User: The target is the bacterial toxin 50 domain-containing protein from Streptobacillus felis.

Target sequence: MRELSKKEVKIKYSKNEFNKLQKLDNKTKIRKIESVDSLESAKKFFLERVRPETINKMENGAITGVGYNGETYTIRDYSKMGDQPVTIDINGNGFSNNKIKFIKK

Starting nanobody: QVQLVESGGGLVQPGGSLRLSCVDSRSTLSITRLNWYRQAPGKERELVAALFVSGSTHYADSVKGRFTISRDNAKNTVYLQMRDLKPEDTAVYYCNLVDTENLRQSPWGQGTQVTVSS

Computed backbone of the complex, before any changes:
Amino acid sequence: MRELSKKEVKIKYSKNEFNKLQKLDNKTKIRKIESVDSLESAKKFFLERVRPETINKMENGAITGVGYNGETYTIRDYSKMGDQPVTIDINGNGFSNNKIKFIKK
Amino acid sequence: QVQLVESGGGLVQPGGSLRLSCVDSRSTLSITRLNWYRQAPGKERELVAALFVSGSTHYADSVKGRFTISRDNAKNTVYLQMRDLKPEDTAVYYCNLVDTENLRQSPWGQGTQVTVSS
């Protein structure tokens, strides 16, 4: 049966999808996403991939969530970042301290 | 301050339809991730449907093609349209949201009971 095309977010995230992102400074484990609103881009990325019931704010201000494949996403305390890019760290399920930096265009 | 109230549950025969509603007392639905969960007796709460800030959706495999999440920003209401209901859909249904400012999940409400029985 042919299924009609629908707007359905893929909430399982893999190393293959990570590897499609543009490298930052030629580093394999650090990728970038550019947008006009980098903070909103980072929040959207995080919220599309984590199980909401796992979202936790740590004492150091970082926010963590667990993805649908068991990987952990950590968004650093963006309220205190100054000019530095918002960063999401990814660990577990094949990820080992992989990072995405959200860059203003 | 976020207070979500679920309604629209009830007793329905297999194959029937229900539309659940969830009302937010704040005007923030357009900027948050919106979720419907369910919990059957003796089971853990599970995600049923999500509506993302982008407008994209996600559904649990067990409900794909039968359930539709939507929202009406003018009424500050999110809906779960359920069709072709089955006995295994019997559960208390909960909505919640994630506030994009601080990324906090809203507190659980009382939920609304859906019972699918012949």
């Amino acid at each position: 049966m042919r299924e009609l095309s629908k707007k359905e977010v893929k909430i399982k995230y893999s190393k293959n999808e990570f590897n499609k992102l543009q490298k930052l400074d030629n580093k394999t484990k650090i990728r970038k996403i550019e947008s006009v609103d980098s903070l909103e881009s980072a929040k959207k990325f995080f919220l599309e991939r984590v199980r909401p019931e796992t979202i936790n704010k740590m004492e150091n201000g970082a926010i963590t969530g667990v993805g649908y494949n068991g990987e952990t996403y950590t968004i650093r305390d963006y309220s205190k970042m100054g000019d530095q890019p918002v960063t999401i760290d990814i660990n577990g399920n094949g990820f080992s301290n992989n990072k995405i930096k959200f860059i203003k265009k | 301050q976020v207070q979500l109230v679920e309604s629209g549950g009830g007793l329905v025969q297999p194959g029937g339809s229900l539309r659940l509603s969830c009302v937010d007392s704040r005007s923030t639905l357009s900027i948050t991730r919106l979720n419907w969960y369910r919990q059957a007796p003796g089971k853990e709460r599970e995600l049923v449907a999500a509506l993302f800030v982008s407008g994209s959706t996600h559904y649990a495999d067990s409900v794909k093609g039968r359930f539709t999440i939507s929202r009406d920003n003018a009424k500050n209401t999110v809906y779960l349209q359920m069709r072709d209901l089955k006995p295994e859909d019997t559960a208390v249904y909960y909505c919640n949201l994630v506030d994009t400012e601080n990324l906090r999940q809203s507190p659980w409400g009382q939920g609304t009971q859906v019972t699918v029985s012949s």

Advisor: Every structure and outcome here reflects a computer model's prediction of the interface, with nothing measured in a lab.

User: Numbering each chain sequentially, what do V98F and T100V do in the binder's CDR3?

Advisor: Predicted binding is weaker, so the starting design remains the current lead. Binder V98 sits against target L47, P52 and I55, while T100 touches target L47 and hydrogen-bonds through its backbone to K43. The variant cannot be placed reliably. Phenylalanine may be too bulky for the valine's spot, but the two changes are not separated.

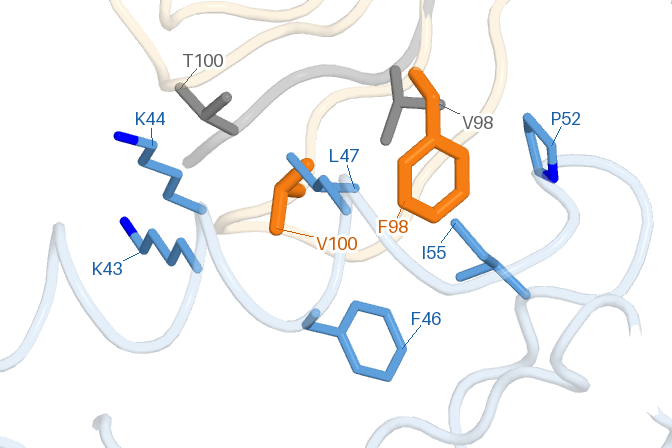
V98F and T100V are overlaid on the earlier pose near target K43, L47, P52 and I55, with old side chains gray, new ones orange and target residues blue. Dashes in these pictures mark polar contacts in a single prediction; the text goes by what most predictions agree on, which may be fewer bonds.

User: What about H58I in CDR2 with L103I in CDR3?

Advisor: Predicted affinity is about the same, and neither change is kept. Binder position 58 trades target I11 for V9. Binder L103 lies against target K43, F46, L47 and I63, and isoleucine retains all but L47. The pose shifts, taking binder F52 and S56 off target V9, and binder L47 off target Y68. A similarly sized aliphatic residue seems tolerable at 103.

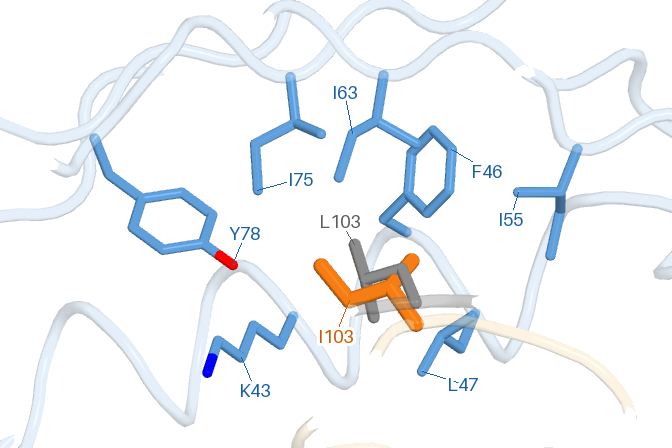
L103I is shown with target K43, F46, L47 and I63.

User: How does R33L in CDR1 fare alongside V98F?

Advisor: This variant is predicted to bind worse and is dropped. Binder R33 hydrogen-bonds to target Y68 and the backbone of target L47 and V50, which a leucine side chain cannot do. With no dependable pose, and F98 possibly crowding target L47 and P52, the loss cannot be assigned to those bonds.

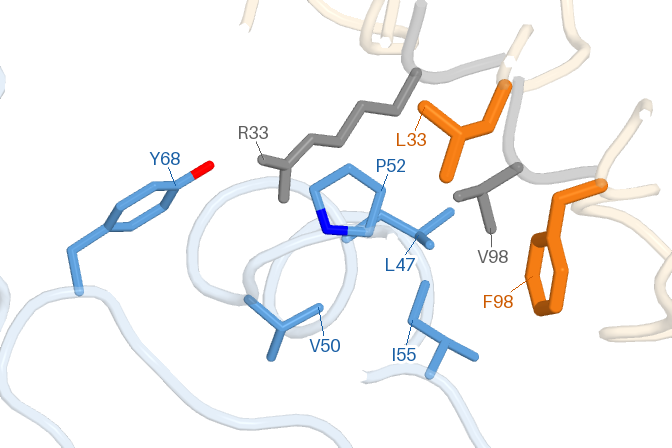
R33L and V98F appear with target L47, V50, P52, I55 and Y68.

User: And F52L with S54G, both in CDR2?

Advisor: The pair is expected to hurt, so the current lead stands. Binder F52 covers target V9, I11, L47 and E48, and binder S54 hydrogen-bonds to that glutamate. Glycine removes the hydroxyl and may loosen the loop, while leucine offers less surface. Either could matter, since the new contacts are uncertain.

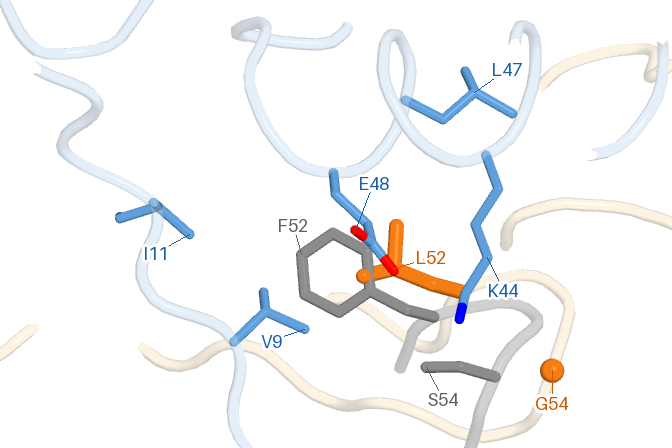
F52L and S54G are shown beside target V9, I11, L47 and E48.

User: What happens with F52V and L103D?

Advisor: Predicted affinity is lower, and both are discarded. Valine shortens the binder's reach toward target V9 and I11, and aspartate brings a charge where leucine meets target F46, L47 and I63. Burying a carboxylate among nonpolar groups is a plausible cost, though no clear binding arrangement emerges to support that reading.

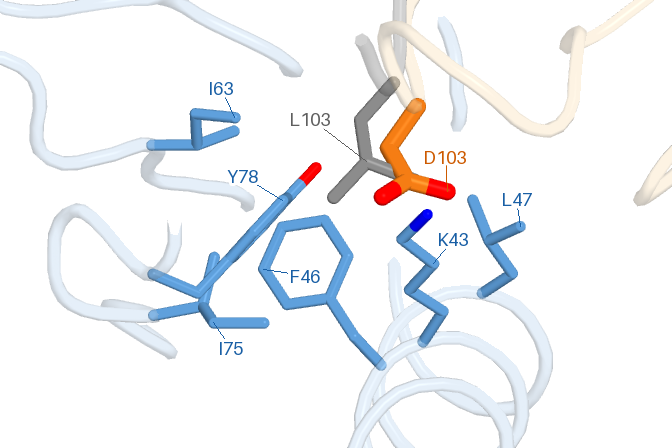
L103D is overlaid on the earlier pose among target K43, F46, L47 and I63.

User: What do E101R and R104Q do in CDR3?

Advisor: Predicted binding is stronger, making this the current lead. The backbone hydrogen bond from binder position 101 moves from target Y78 to K43. Binder T100 gives up its own bond to K43, and V98 leaves target I55. Position 104 has no consistent contact before or after. Neither new side chain has an evident partner, so the contacts do not readily explain the gain.

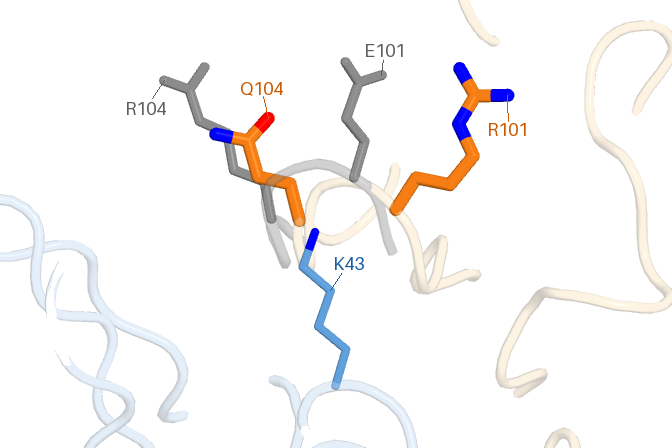
E101R and R104Q are shown with target K43.

User: How about V98F with Q105R, also in CDR3?

Advisor: The variant is predicted to bind far worse and is set aside. In the current lead, binder V98 rests on target L47 and P52, and binder Q105 also meets P52. Their larger replacements have no trustworthy placement. Every variant containing V98F has lost ground, suggesting limited room for a ring, although that change never appears alone.

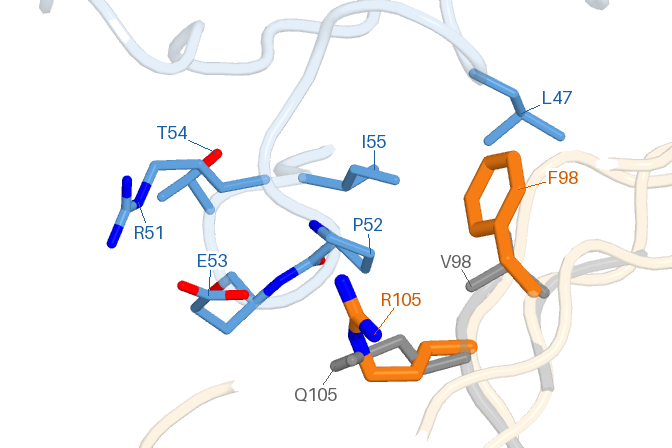
V98F and Q105R are overlaid on the earlier pose near target L47, P52, E53 and I55.

User: What does R33N do by itself?

Advisor: It is expected to help, and it joins the current lead. Arginine's hydrogen bonds to target L47, V50 and Y68 disappear, and asparagine only grazes target L47. Binder Y37 gains packing against target E53, while binder F52, S56 and V98 lose touch with target I11, V9 and L47, respectively. These contacts do not account for the improvement. One possibility is that accommodating the long, charged arginine here costs more than its bonds repay.

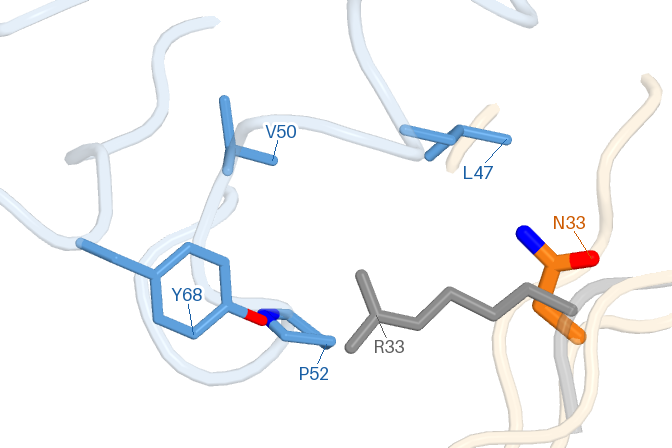
R33N is shown with target L47, V50, P52 and Y68.

User: And V53L in CDR2 with N102T in CDR3?

Advisor: Predicted binding is essentially unchanged, so the current lead stays. Neither valine nor leucine at binder position 53 engages the target consistently, and both residues at 102 merely brush target I63. These modest swaps probably lie too far toward the edge to matter.

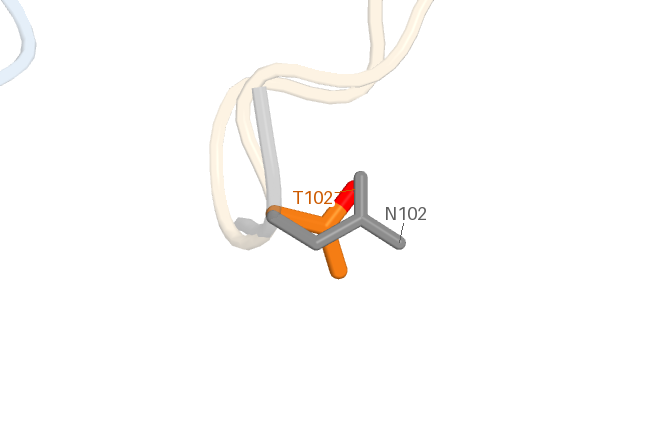
N102T is shown with no target residue near enough to draw.

User: What comes of N102P with L103F?

Advisor: Predicted affinity is far lower, and neither is retained. Binder N102 is peripheral, but L103 nestles among target K43, F46, L47, I63 and I75. The variant's position on the target is unresolved. Proline could distort CDR3 by restricting its backbone, or the rigid phenyl ring could fit poorly where leucine sits.

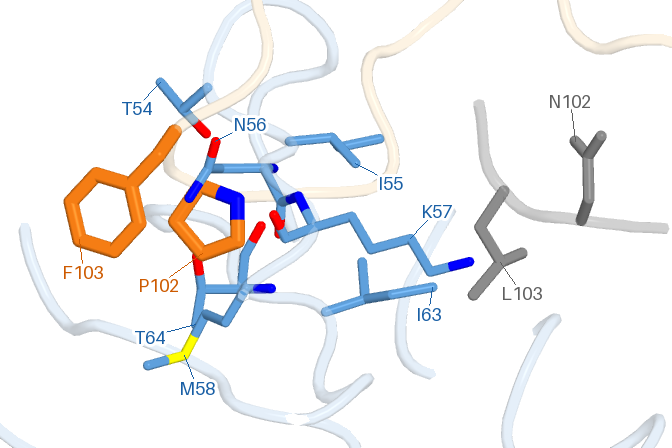
N102P and L103F are overlaid on the earlier pose near target I55, M58 and I63.

User: How do V98I and R101Y compare with the current lead?

Advisor: The variant is inferior by the score and is not carried forward. Binder I98 keeps valine's contacts with target P52 and I55 and adds L47. The backbone bond at binder 101 switches from target K43 to Y78, while binder T100 bonds to K43 again. Binder L47 gains target P52, but binder Q105 loses both its packing and its hydrogen bond with target E53. Those losses may outweigh the extra nonpolar contact.

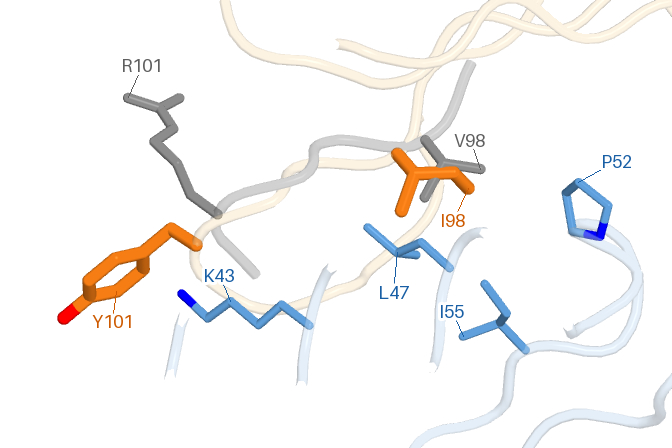
V98I and R101Y appear with target K43, L47, P52 and I55.

User: What about F52K together with T100I?

Advisor: This variant is predicted to bind better and becomes the current lead. Where binder F52 leans on target V9 and E48, lysine runs along target I11, E48 and Y68 and hydrogen-bonds to Y68 and the backbone of target L47 and V50. These are the partners binder R33 uses in the starting design, now reached from CDR2. Binder I100 extends threonine's contact with target L47 to K43 and K44, whose long hydrocarbon stems can suit a nonpolar neighbour.

The pose also shifts. Binder N33 gains a bond to the backbone of target L47, and the binder's own L47 moves from target Y68 to P52 and E53. Bonds from binder Y37 to target E53 and binder T57 to target K7 are lost. Either change, or both, could supply the benefit.

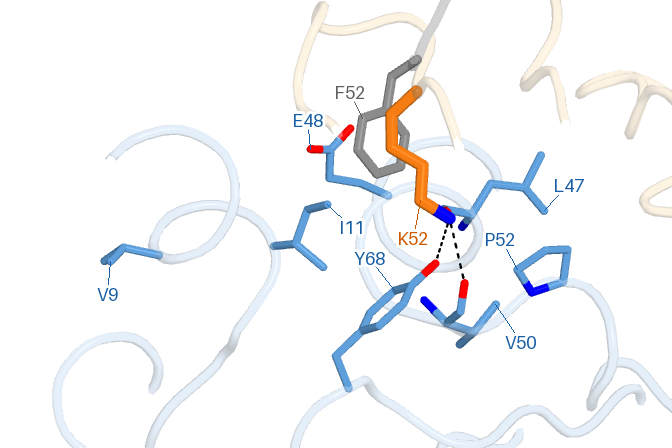
F52K is shown with target I11, L47, E48, V50 and Y68.

User: What does K52N do alone?

Advisor: Predicted binding is much weaker, so lysine stays. Asparagine touches only target E48, giving up the bonds to target L47, V50 and Y68 and the packing on I11 and Y68. Binder Y37, L47 and S56 recover earlier contacts, while binder L47 leaves target E53 and V98 leaves target I55. This single change shows that position 52 matters, probably because lysine is long enough to deliver a charged donor to the target's backbone carbonyls.

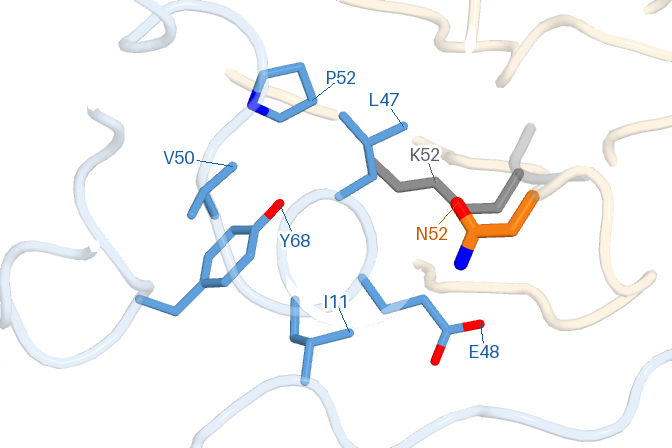
K52N appears beside target L47, E48, V50 and Y68.

User: And I100V with L103R?

Advisor: Together they are expected to hurt badly, and the current lead holds. Valine trims the binder side chain lying on target K43, K44 and L47. Arginine puts a positive charge where leucine meets target F46, L47 and I63, close to the positive K43. That mismatch is a reasonable suspect, but no credible pose is available to check it.

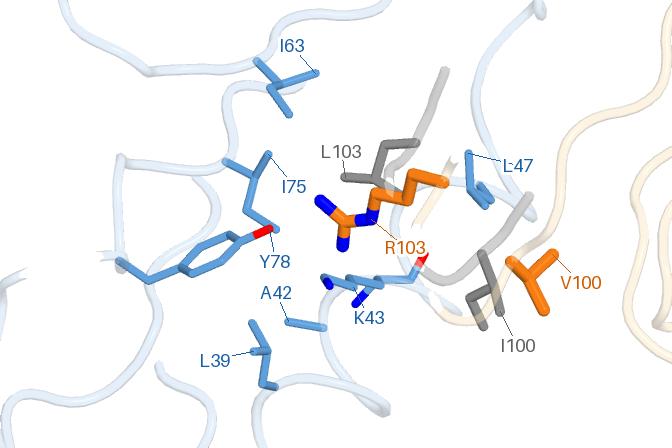
I100V and L103R are overlaid on the earlier pose near target K43, L47, I63 and I75.

User: How does T32S in CDR1 fare with H58Y in CDR2?

Advisor: Predicted affinity is higher, and both enter the current lead. Binder position 32 makes no lasting contact in either form. Tyrosine at 58 rests against target Y68, as histidine does just before the change, and binder L47 loses target E53. The larger ring may pack more effectively, but the contacts show no clear cause, and an indirect effect of S32 remains possible.

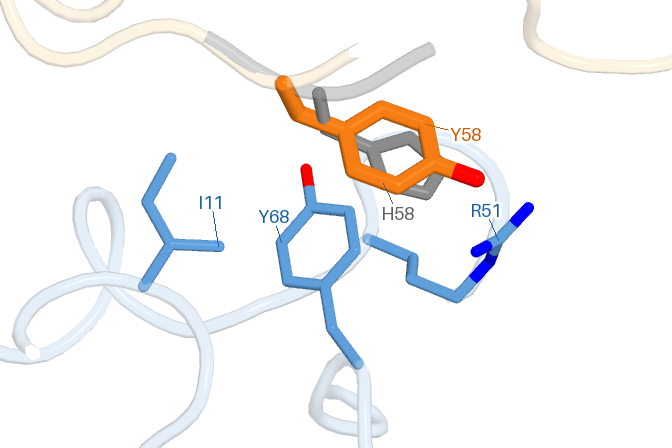
H58Y is shown with target I11, R51 and Y68.

User: What happens with N33D and K52Q?

Advisor: The variant is far inferior by the score and is rejected. Binder N33 and K52 both hydrogen-bond to the backbone of target L47, with lysine also reaching target V50 and Y68. The new contacts cannot be established. Aspartate lacks a side-chain donor, and glutamine is shorter than lysine and neutral, so the pair probably suits the carbonyls and nearby target E48 poorly.

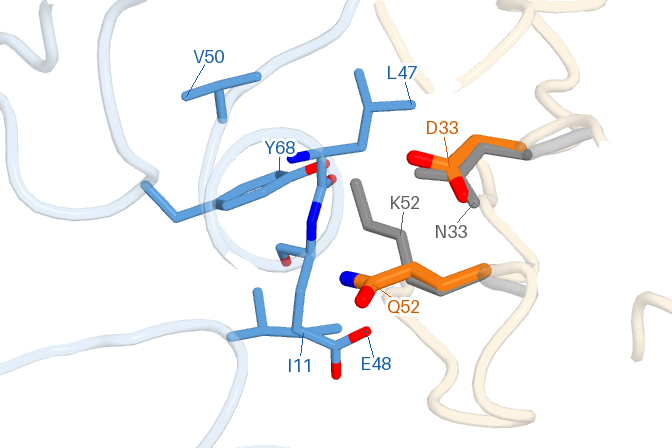
N33D and K52Q are overlaid on the earlier pose near target L47, E48, V50 and Y68.

User: What about K52D with L103A?

Advisor: Predicted binding is far weaker, leaving the current lead in place. Aspartate would face the target's backbone carbonyls and E48 with a negative charge, and alanine would forfeit much of leucine's packing on target K43, F46, L47 and I63. Both sites may suffer, though the prediction settles on no reliable arrangement.

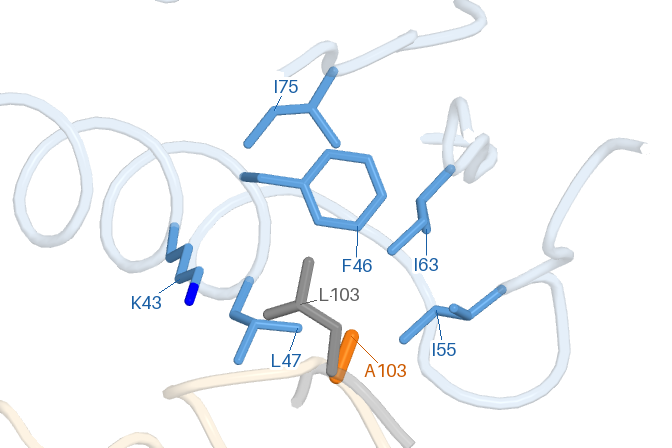
L103A is overlaid on the earlier pose among target K43, F46, L47 and I63.

User: Which design is best overall?

Advisor: The one carrying T32S, R33N, F52K, H58Y, T100I, E101R and R104Q. It is predicted to bind far better than the start, with a confidently modelled interface.

Final sequence: QVQLVESGGGLVQPGGSLRLSCVDSRSTLSISNLNWYRQAPGKERELVAALKVSGSTYYADSVKGRFTISRDNAKNTVYLQMRDLKPEDTAVYYCNLVDIRNLQQSPWGQGTQVTVSS

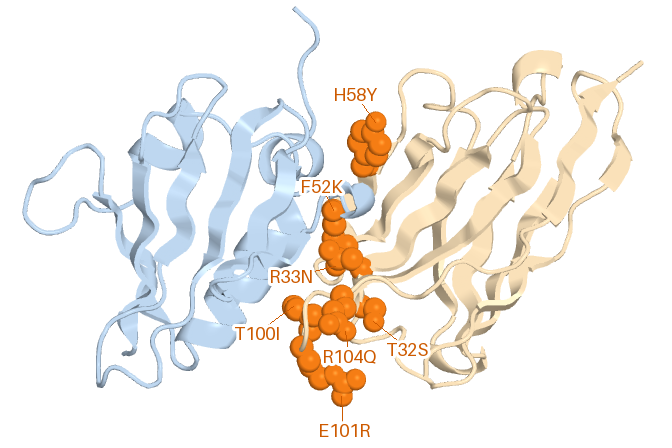
The whole final complex shows the target in pale blue and the binder in pale orange, with side chains that differ from the start as orange spheres.

User: What does this target want from a binder?

Advisor: The predictions favor a long, positive hydrogen-bond donor at binder position 52, where lysine reaches target Y68 and the backbone of L47 and V50. At binder 33, they favor asparagine over the starting arginine. Single changes support both preferences.

The other preferences rest on paired changes. Aliphatic CDR3 side chains surround target L47: V98 also meets target I55, I100 covers target K43 and K44, and L103 reaches target F46 and I63, with isoleucine apparently tolerated there. Binder Y58 offers a ring to target Y68, and R101 bonds to target K43 through its backbone. The final model adds support from binder S54 and S56 at target E48, framework Y37 at target E53, framework L47 at target P52 and Y68, and a salt bridge from binder K64 to target E8.

The predictions argue against shorter or acidic replacements for K52 and, less directly, against enlarging V98 or putting a charged, tiny or aromatic residue at 103.